The starting design, a 70-residue minibinder, lay against the N-terminal stretch of an RNase III domain-containing protein from Prochlorothrix hollandica. All structures here were predicted, and every statement about binding was inferred from them without measurement.

Target: MSLEQKLGYFFFDKNHLKRALYHPSFDGETELPEPPFDQVAYGVLGRSLLAAVVTEFALRSGCDTIETIAHQGAQILEPQRLQALQEDLCLEFYVKLSPAAKADGQSQDPTVLQETFEALVAAVYLDGGYSSMRRIVKHLLVDPVLGPTEAG

Starting design: SPERRAELAEELADRYAKAARQKGFNITPEDRERFRERLENSPDPDAGDPLVFDLLREVDPEGYERYANQ

The two are predicted to dock like this:
Amino acid sequence: MSLEQKLGYFFFDKNHLKRALYHPSFDGETELPEPPFDQVAYGVLGRSLLAAVVTEFALRSGCDTIETIAHQGAQILEPQRLQALQEDLCLEFYVKLSPAAKADGQSQDPTVLQETFEALVAAVYLDGGYSSMRRIVKHLLVDPVLGPTEAG
Amino acid sequence: SPERRAELAEELADRYAKAARQKGFNITPEDRERFRERLENSPDPDAGDPLVFDLLREVDPEGYERYANQ
Repeated sequence: MSLEQKLGYFFFDKNHLKRALYHPSFDGETELPEPPFDQVAYGVLGRSLLAAVVTEFALRSGCDTIETIAHQGAQILEPQRLQALQEDLCLEFYVKLSPAAKADGQSQDPTVLQETFEALVAAVYLDGGYSSMRRIVKHLLVDPVLGPTEAG
Repeated sequence: SPERRAELAEELADRYAKAARQKGFNITPEDRERFRERLENSPDPDAGDPLVFDLLREVDPEGYERYANQ
């Protein structure tokens, strides 16, 4: 399966997808028409979007205090679950790094792969809008914890 | 509204057909019309992208196989 099939999202503009996959170490030709030329800015945006979606679903599931929202958010974004998702998406094979960074094992570094996933979240948002990004995050991260049916 | 739904389906069908052609799919004008019809008649407004993968498999199965093996 392609990365788009694993995400459940078909990009209109492949440049958004490309940006999300270029690690800042990448020293080759990106073929991108304009900045940003790597995933960093997308990762910053994606982290914020991910938090917003997770918080929304915590609220919708009945959490109504700072503590309960934070607790449920931590369950959804539990590090071992994030690592399993990175593996299911095969992100280590899609992220583009320099030969030196690859030799150093960075393509398997959970921090690098999480930043890549967050950049993908932003890429979906920039390409398809908030609704598309929210659907992807719900399917990949929220539903396995809270169930696929949410009370409004 | 039905009119707004038809407008969105028309726009999305054009965008999906263009994106698919850029990814190497063979999308005919008849295939694009099939995209439009399926999108307009979808019972789930959030079904767009999963629906597109099914449509691509139907209209260009050889292209879909190449795409799926990337």

Binder helices 1, 3 and 4 gathered around a target loop bearing Phe10 and Phe12. Helix 3 also reached the target's Arg135, while helix 4 met its first few residues.

The first variant combined K23L, F25L, D46E and V52P. Binder Lys23 had formed a salt bridge with target Glu4, touched Phe10 and hydrogen-bonded to the Phe11 backbone. Asp46's backbone had bonded to target Arg135, Val52 had rested on Phe10, and Phe25 had no lasting contact. Predicted affinity was far lower, with no reliable placement of the binder. Lost polar contacts or a proline in helix 3 may have contributed.

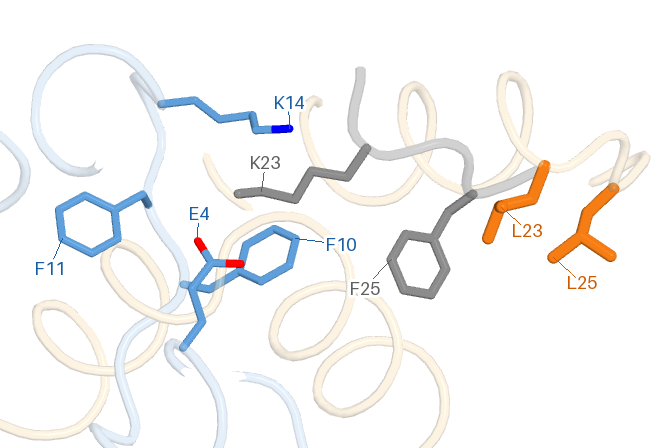
K23L and F25L overlaid on the earlier pose near target Glu4, Phe10, Phe11 and Lys14, with old side chains gray, new ones orange and target residues blue. Only one of the repeated predictions is pictured each time, with dashes for its possible hydrogen bonds; a bond that most other predictions lack is treated as absent in the text.

L56F enlarged a helix 3 leucine that lay against target Phe10. The result was much lower predicted affinity and an uncertain binding mode. A rigid ring probably did not fit the leucine's space.

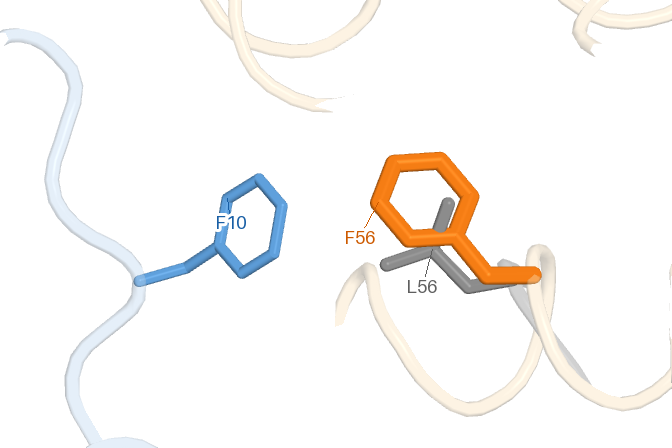
L56F overlaid on the earlier pose beside target Phe10.

F53L replaced the helix 3 ring that spanned target Glu4, Gln5, Gly8, Tyr9 and Phe10. Predicted affinity fell sharply, and no dependable complex emerged. Leucine, though hydrophobic, presumably could not cover so broad a surface.

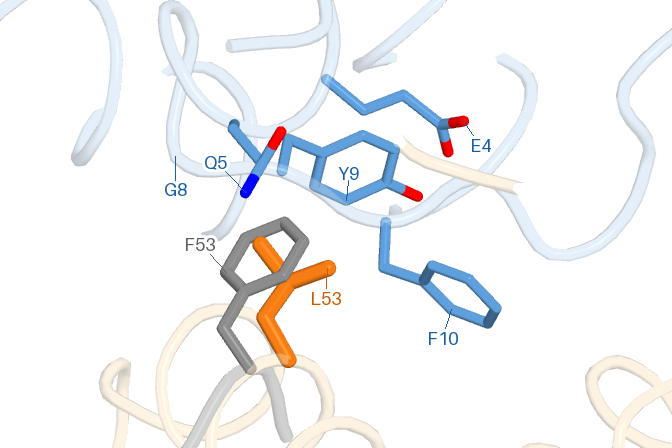
F53L with target Glu4, Gln5, Gly8, Tyr9 and Phe10.

A20K, V52D, Y64K and Q70Y came together. Binder Ala20 and Val52 had touched target Phe10, Tyr64 had hydrogen-bonded to Gln5, and Gln70's backbone to Tyr94. This variant had far lower predicted affinity and no settled position. Placing two charges beside Phe10 was a plausible cause, though neither was tested alone.

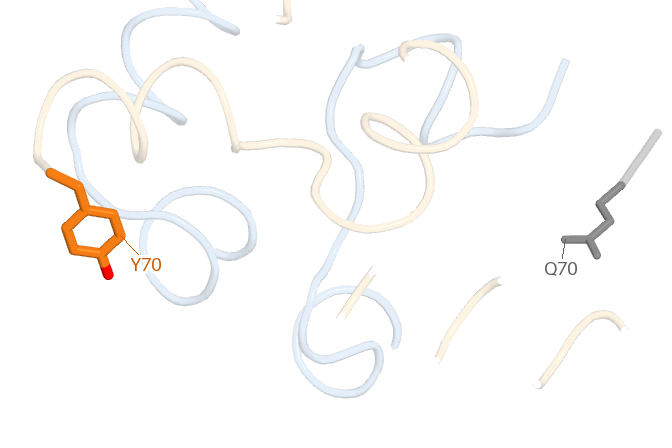
Q70Y overlaid on the earlier pose, with no target residue near enough to draw.

F53Y added a hydroxyl to the ring covering target Glu4, Gln5 and Gly8 through Phe10. Predicted affinity was essentially unchanged. Tyrosine packed against only Gln5 and Phe10, and binder Ala20 and Tyr67 left Phe10. Binder Asp49 traded its Arg135 salt bridge for packing and a backbone hydrogen bond at Phe10, perhaps offsetting the losses. The starting design stayed.

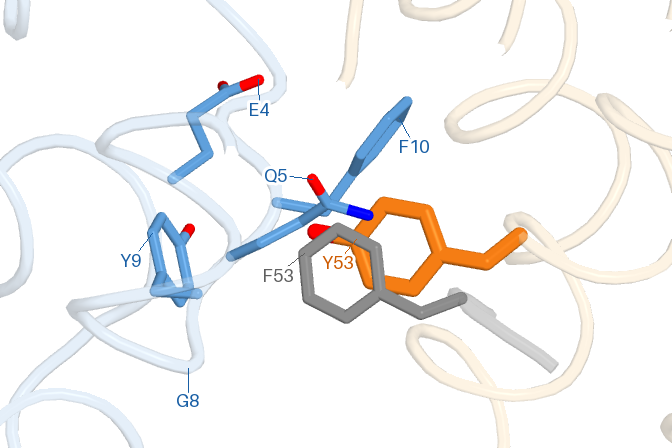
F53Y with target Glu4, Gln5, Gly8, Tyr9 and Phe10.

F53M put a flexible chain in place of that same ring. Predicted affinity was much lower, and the binder could not be placed with confidence. As with leucine, the loss of a flat aromatic face seemed the likely reason.

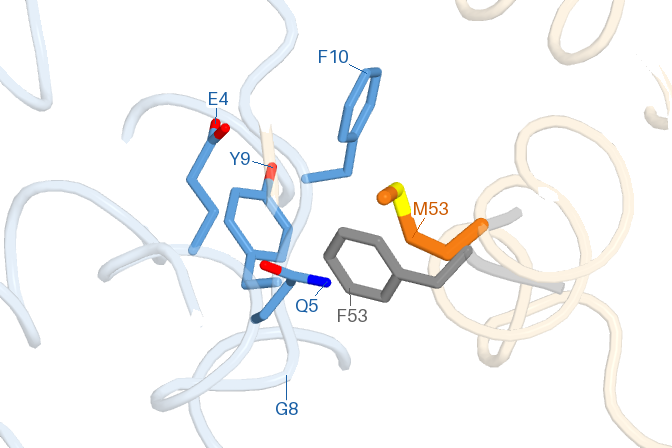
F53M overlaid on the earlier pose among target Glu4, Gln5, Gly8, Tyr9 and Phe10.

D49N neutralized a helix 3 aspartate that packed against target Tyr9 and Arg135 and formed a salt bridge with the latter. Predicted affinity was higher, making this the current lead. Asn49 only grazed target Gly8, and binder Ala19 lost contact with Phe10, so the contacts did not explain the gain. A neutral amide may have cost less to shield from water.

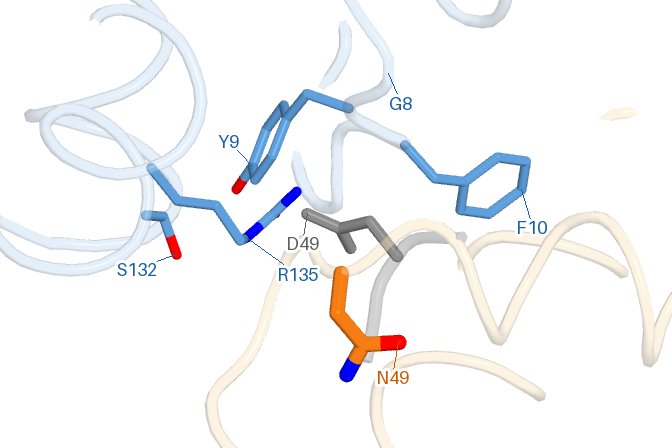
D49N with target Gly8, Tyr9, Phe10 and Arg135.

G48D changed the neighboring glycine, which had no steady partner on the target. Predicted affinity held level, and the change was not kept. The aspartate found no partner either.

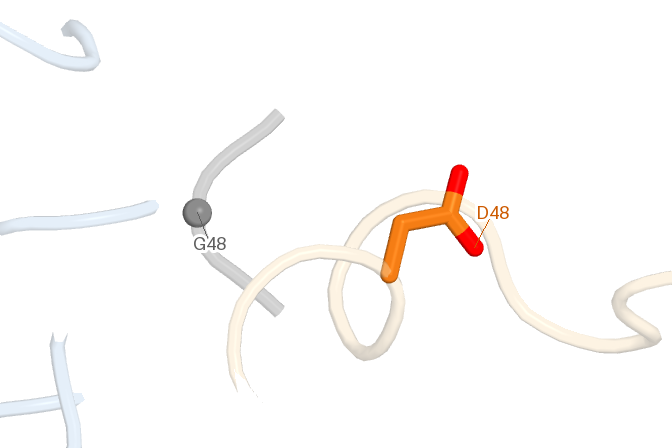
G48D with the earlier binder overlaid on the new pose and no target residue near enough to draw.

The next variant joined K23R, N49D, V52P and L55F. Binder Lys23 had engaged target Glu4, Phe10 and Phe11, Asn49 had brushed Gly8, Val52 had packed against Phe10, and Leu55 had made no regular contact. Predicted affinity was lower. Arg23 kept the lysine's partners and added target Lys14, while Asp49 only skimmed Gly8 and Arg135, and Pro52 scarcely reached Phe10. The proline and the restored charge were both plausible liabilities.

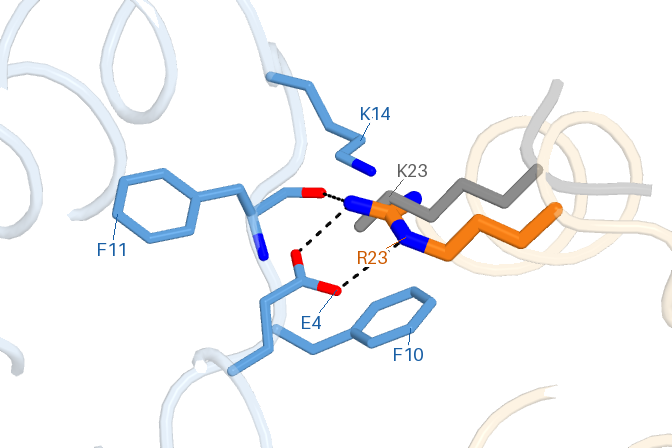
K23R with target Glu4, Phe10, Phe11 and Lys14.

F53Y was then applied to the current lead, whose Phe53 still covered the same five target residues. This time predicted affinity was far lower. Tyr53 packed against Gln5 and Phe10 and hydrogen-bonded to the backbones of Glu4, Tyr9 and Phe10. Those bonds may not have repaid the narrower packing. Since the change had been neutral alongside Asp49, its cost apparently depended on its surroundings.

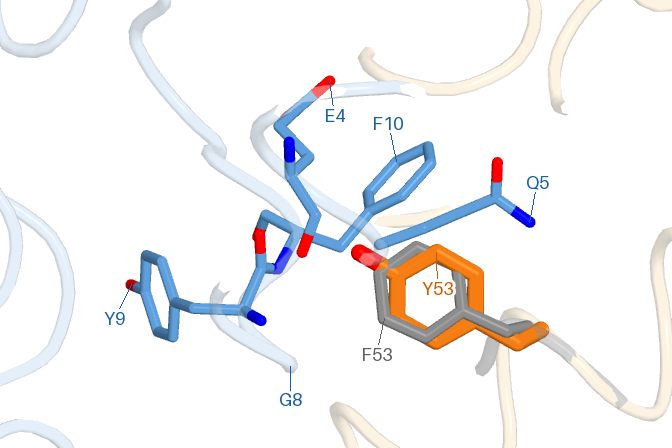
F53Y in the Asn49 design, with target Glu4, Gln5, Gly8, Tyr9 and Phe10.

K23R, now alone, replaced the helix 1 lysine engaging target Glu4, Phe10 and the Phe11 backbone. Higher predicted affinity made it the current lead. Arginine preserved all three interactions and also lay against target Lys14. The extra packing may have outweighed the closeness of two positive charges.

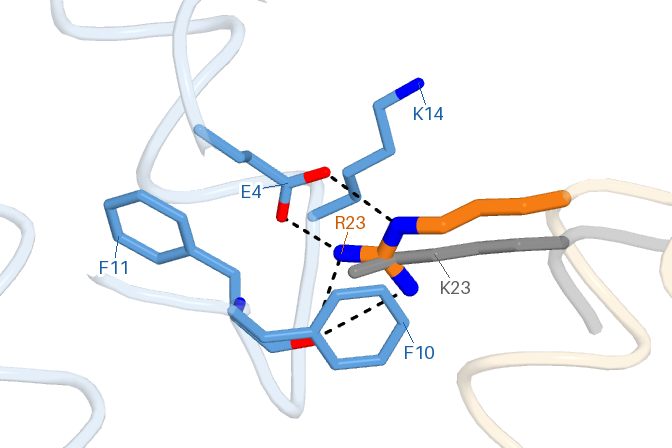
K23R alone, with target Glu4, Phe10, Phe11 and Lys14.

A19G removed a helix 1 methyl group resting on target Phe12. Predicted affinity dropped steeply. Glycine merely brushed Phe10, and binder Tyr67 lost its contact with that ring. The change probably left a gap and may also have loosened the helix.

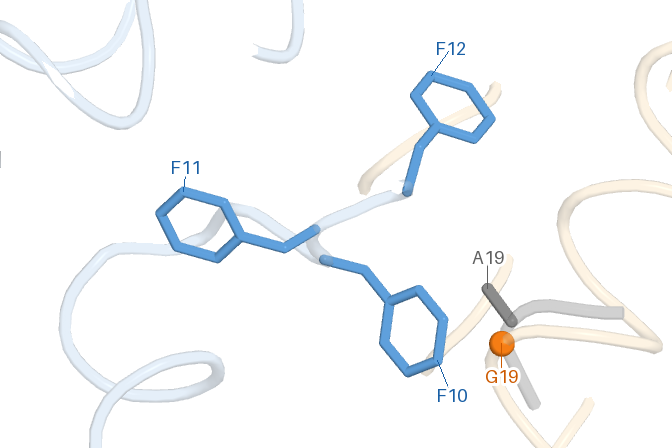
A19G with target Phe10, Phe11 and Phe12.

Y67R replaced a helix 4 tyrosine that hydrogen-bonded to target Ser2 and Glu4 and packed against Ser2, Gln5 and Phe10. Far lower predicted affinity followed. Arginine only grazed Ser2, forming no salt bridge with Glu4, and binder Ala68 lost its backbone bond to target Met1. The tyrosine's ring and hydroxyl had likely anchored this end of the interface together.

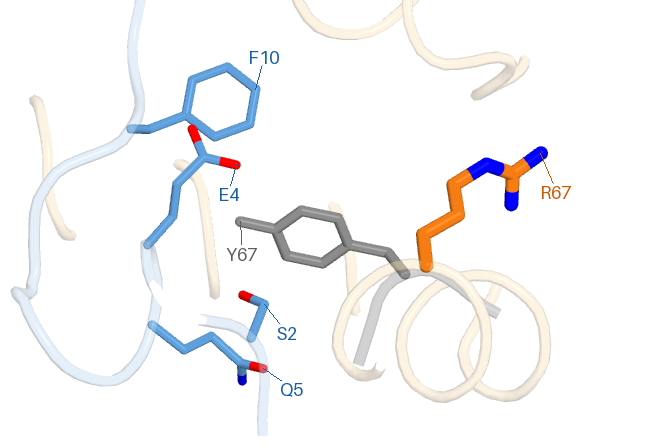
Y67R with target Ser2, Glu4, Gln5 and Phe10.

E10A, R23D, S42L and L55F were introduced together. Of the four binder residues, only Arg23 had consistently touched the target, at Glu4, Phe10, Phe11 and Lys14. Predicted affinity was higher, and the variant became the current lead with all four changes. Asp23 formed a salt bridge with target Lys14, although it sat near the like-charged Glu4. Binder Ala19 regained Phe10, Asp46 lost its bonds to target Ser131 and Arg135, and the other three new residues stayed off the interface. Switching charge partners may have helped, but no single change could be credited.

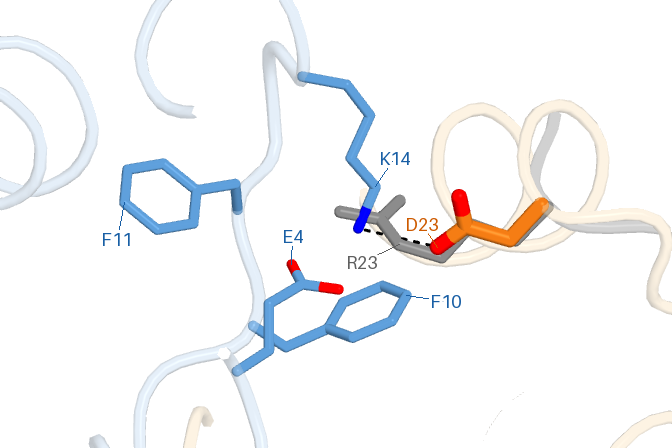
R23D with target Glu4, Phe10, Phe11 and Lys14.

V52A trimmed a helix 3 valine lying against target Phe10. The current lead remained, as predicted affinity was lower. Alanine still reached the ring, but binder Leu12 lost contact with target Phe12. The branched side chain probably gave a snugger fit.

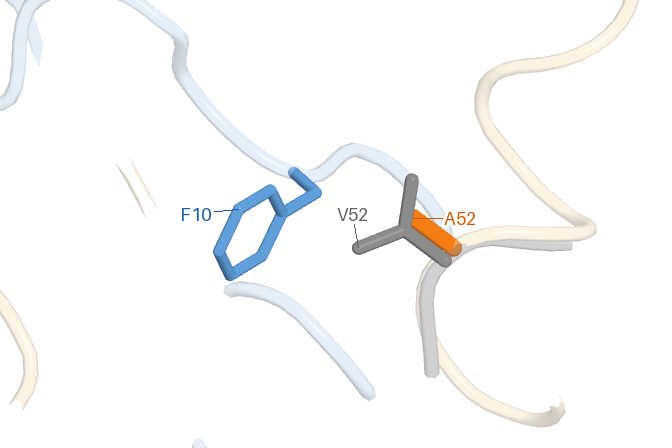
V52A beside target Phe10.

Another variant carried A19V, A20H, D23W and A68S. Binder Ala19 had touched target Phe10 and Phe12, Ala20 had touched Phe10, Asp23 had paired with Lys14, and Ala68's backbone had bonded to Met1. Predicted affinity was much lower. Val19, His20 and Ser68 kept their partners, and Ser68 added a hydrogen bond to target Gln5, while Trp23 lay against Lys14 without a salt bridge. That loss, or crowding along helix 1, could have been responsible.

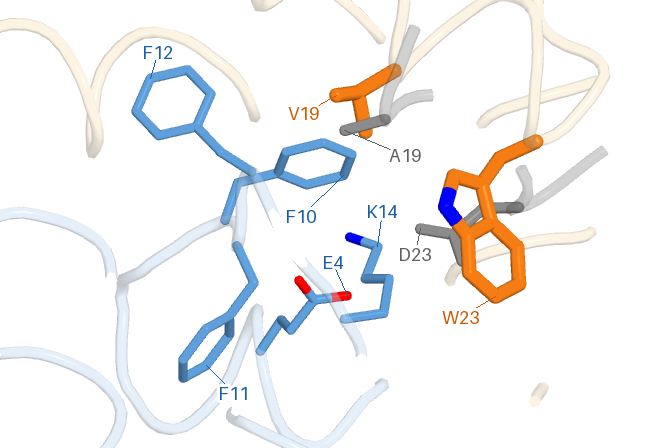
A19V and D23W with target Glu4, Phe10, Phe12 and Lys14.

N49V replaced an asparagine that by then packed against target Tyr9 and Phe10 and hydrogen-bonded to the Phe10 backbone. Predicted affinity was far lower. Valine retained only Tyr9, and binder Pro50 lost contact with target Arg135. The amide's ability to bond to the backbone, which valine's side chain lacks, likely mattered.

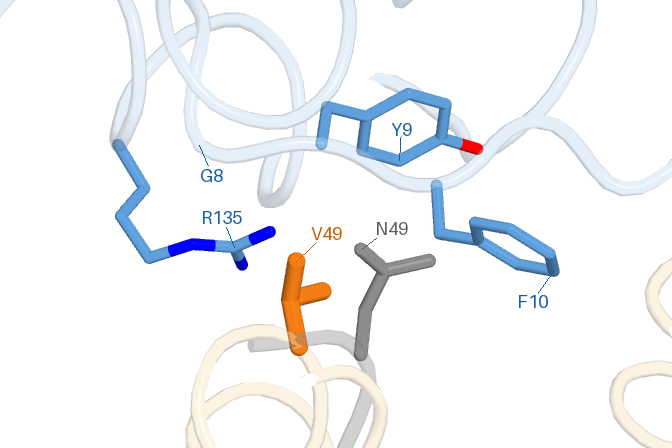
N49V with target Gly8, Tyr9, Phe10 and Arg135.

The best design overall carried E10A, K23D, S42L, D49N and L55F relative to the start. Its predicted affinity was far higher, and its interface was modelled with confidence.

Final design: SPERRAELAAELADRYAKAARQDGFNITPEDRERFRERLENLPDPDAGNPLVFDFLREVDPEGYERYANQ

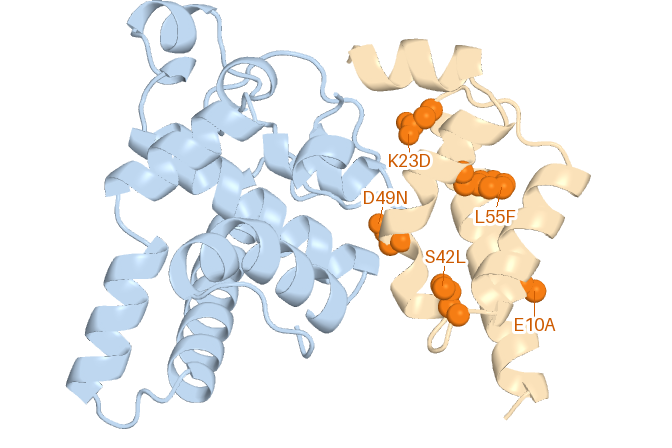
The final complex, with the target pale blue, the binder pale orange and side chains differing from the start as orange spheres.

The predictions favored a close-fitting, largely nonpolar cradle for target Phe10 and Phe12. Binder Leu12, Arg15 and Tyr16 contributed to it, although they were never varied. The preferred residues around those rings were small alanines at 19 and 20, valine at 52, leucine at 56 and, especially, phenylalanine at 53. At the rim, the models favored a neutral amide at 49 for the target backbone, and tyrosine at 67 for target Ser2 and Glu4. Position 23 suited a charged residue, either arginine paired with target Glu4 or, alongside other changes, aspartate paired with Lys14. The predictions argued against shrinking the cradle's side chains, enlarging Leu56 or giving up the rings at 53 and 67. Evidence from combined changes also cautioned against proline at 52 and against charge or added bulk in the cradle.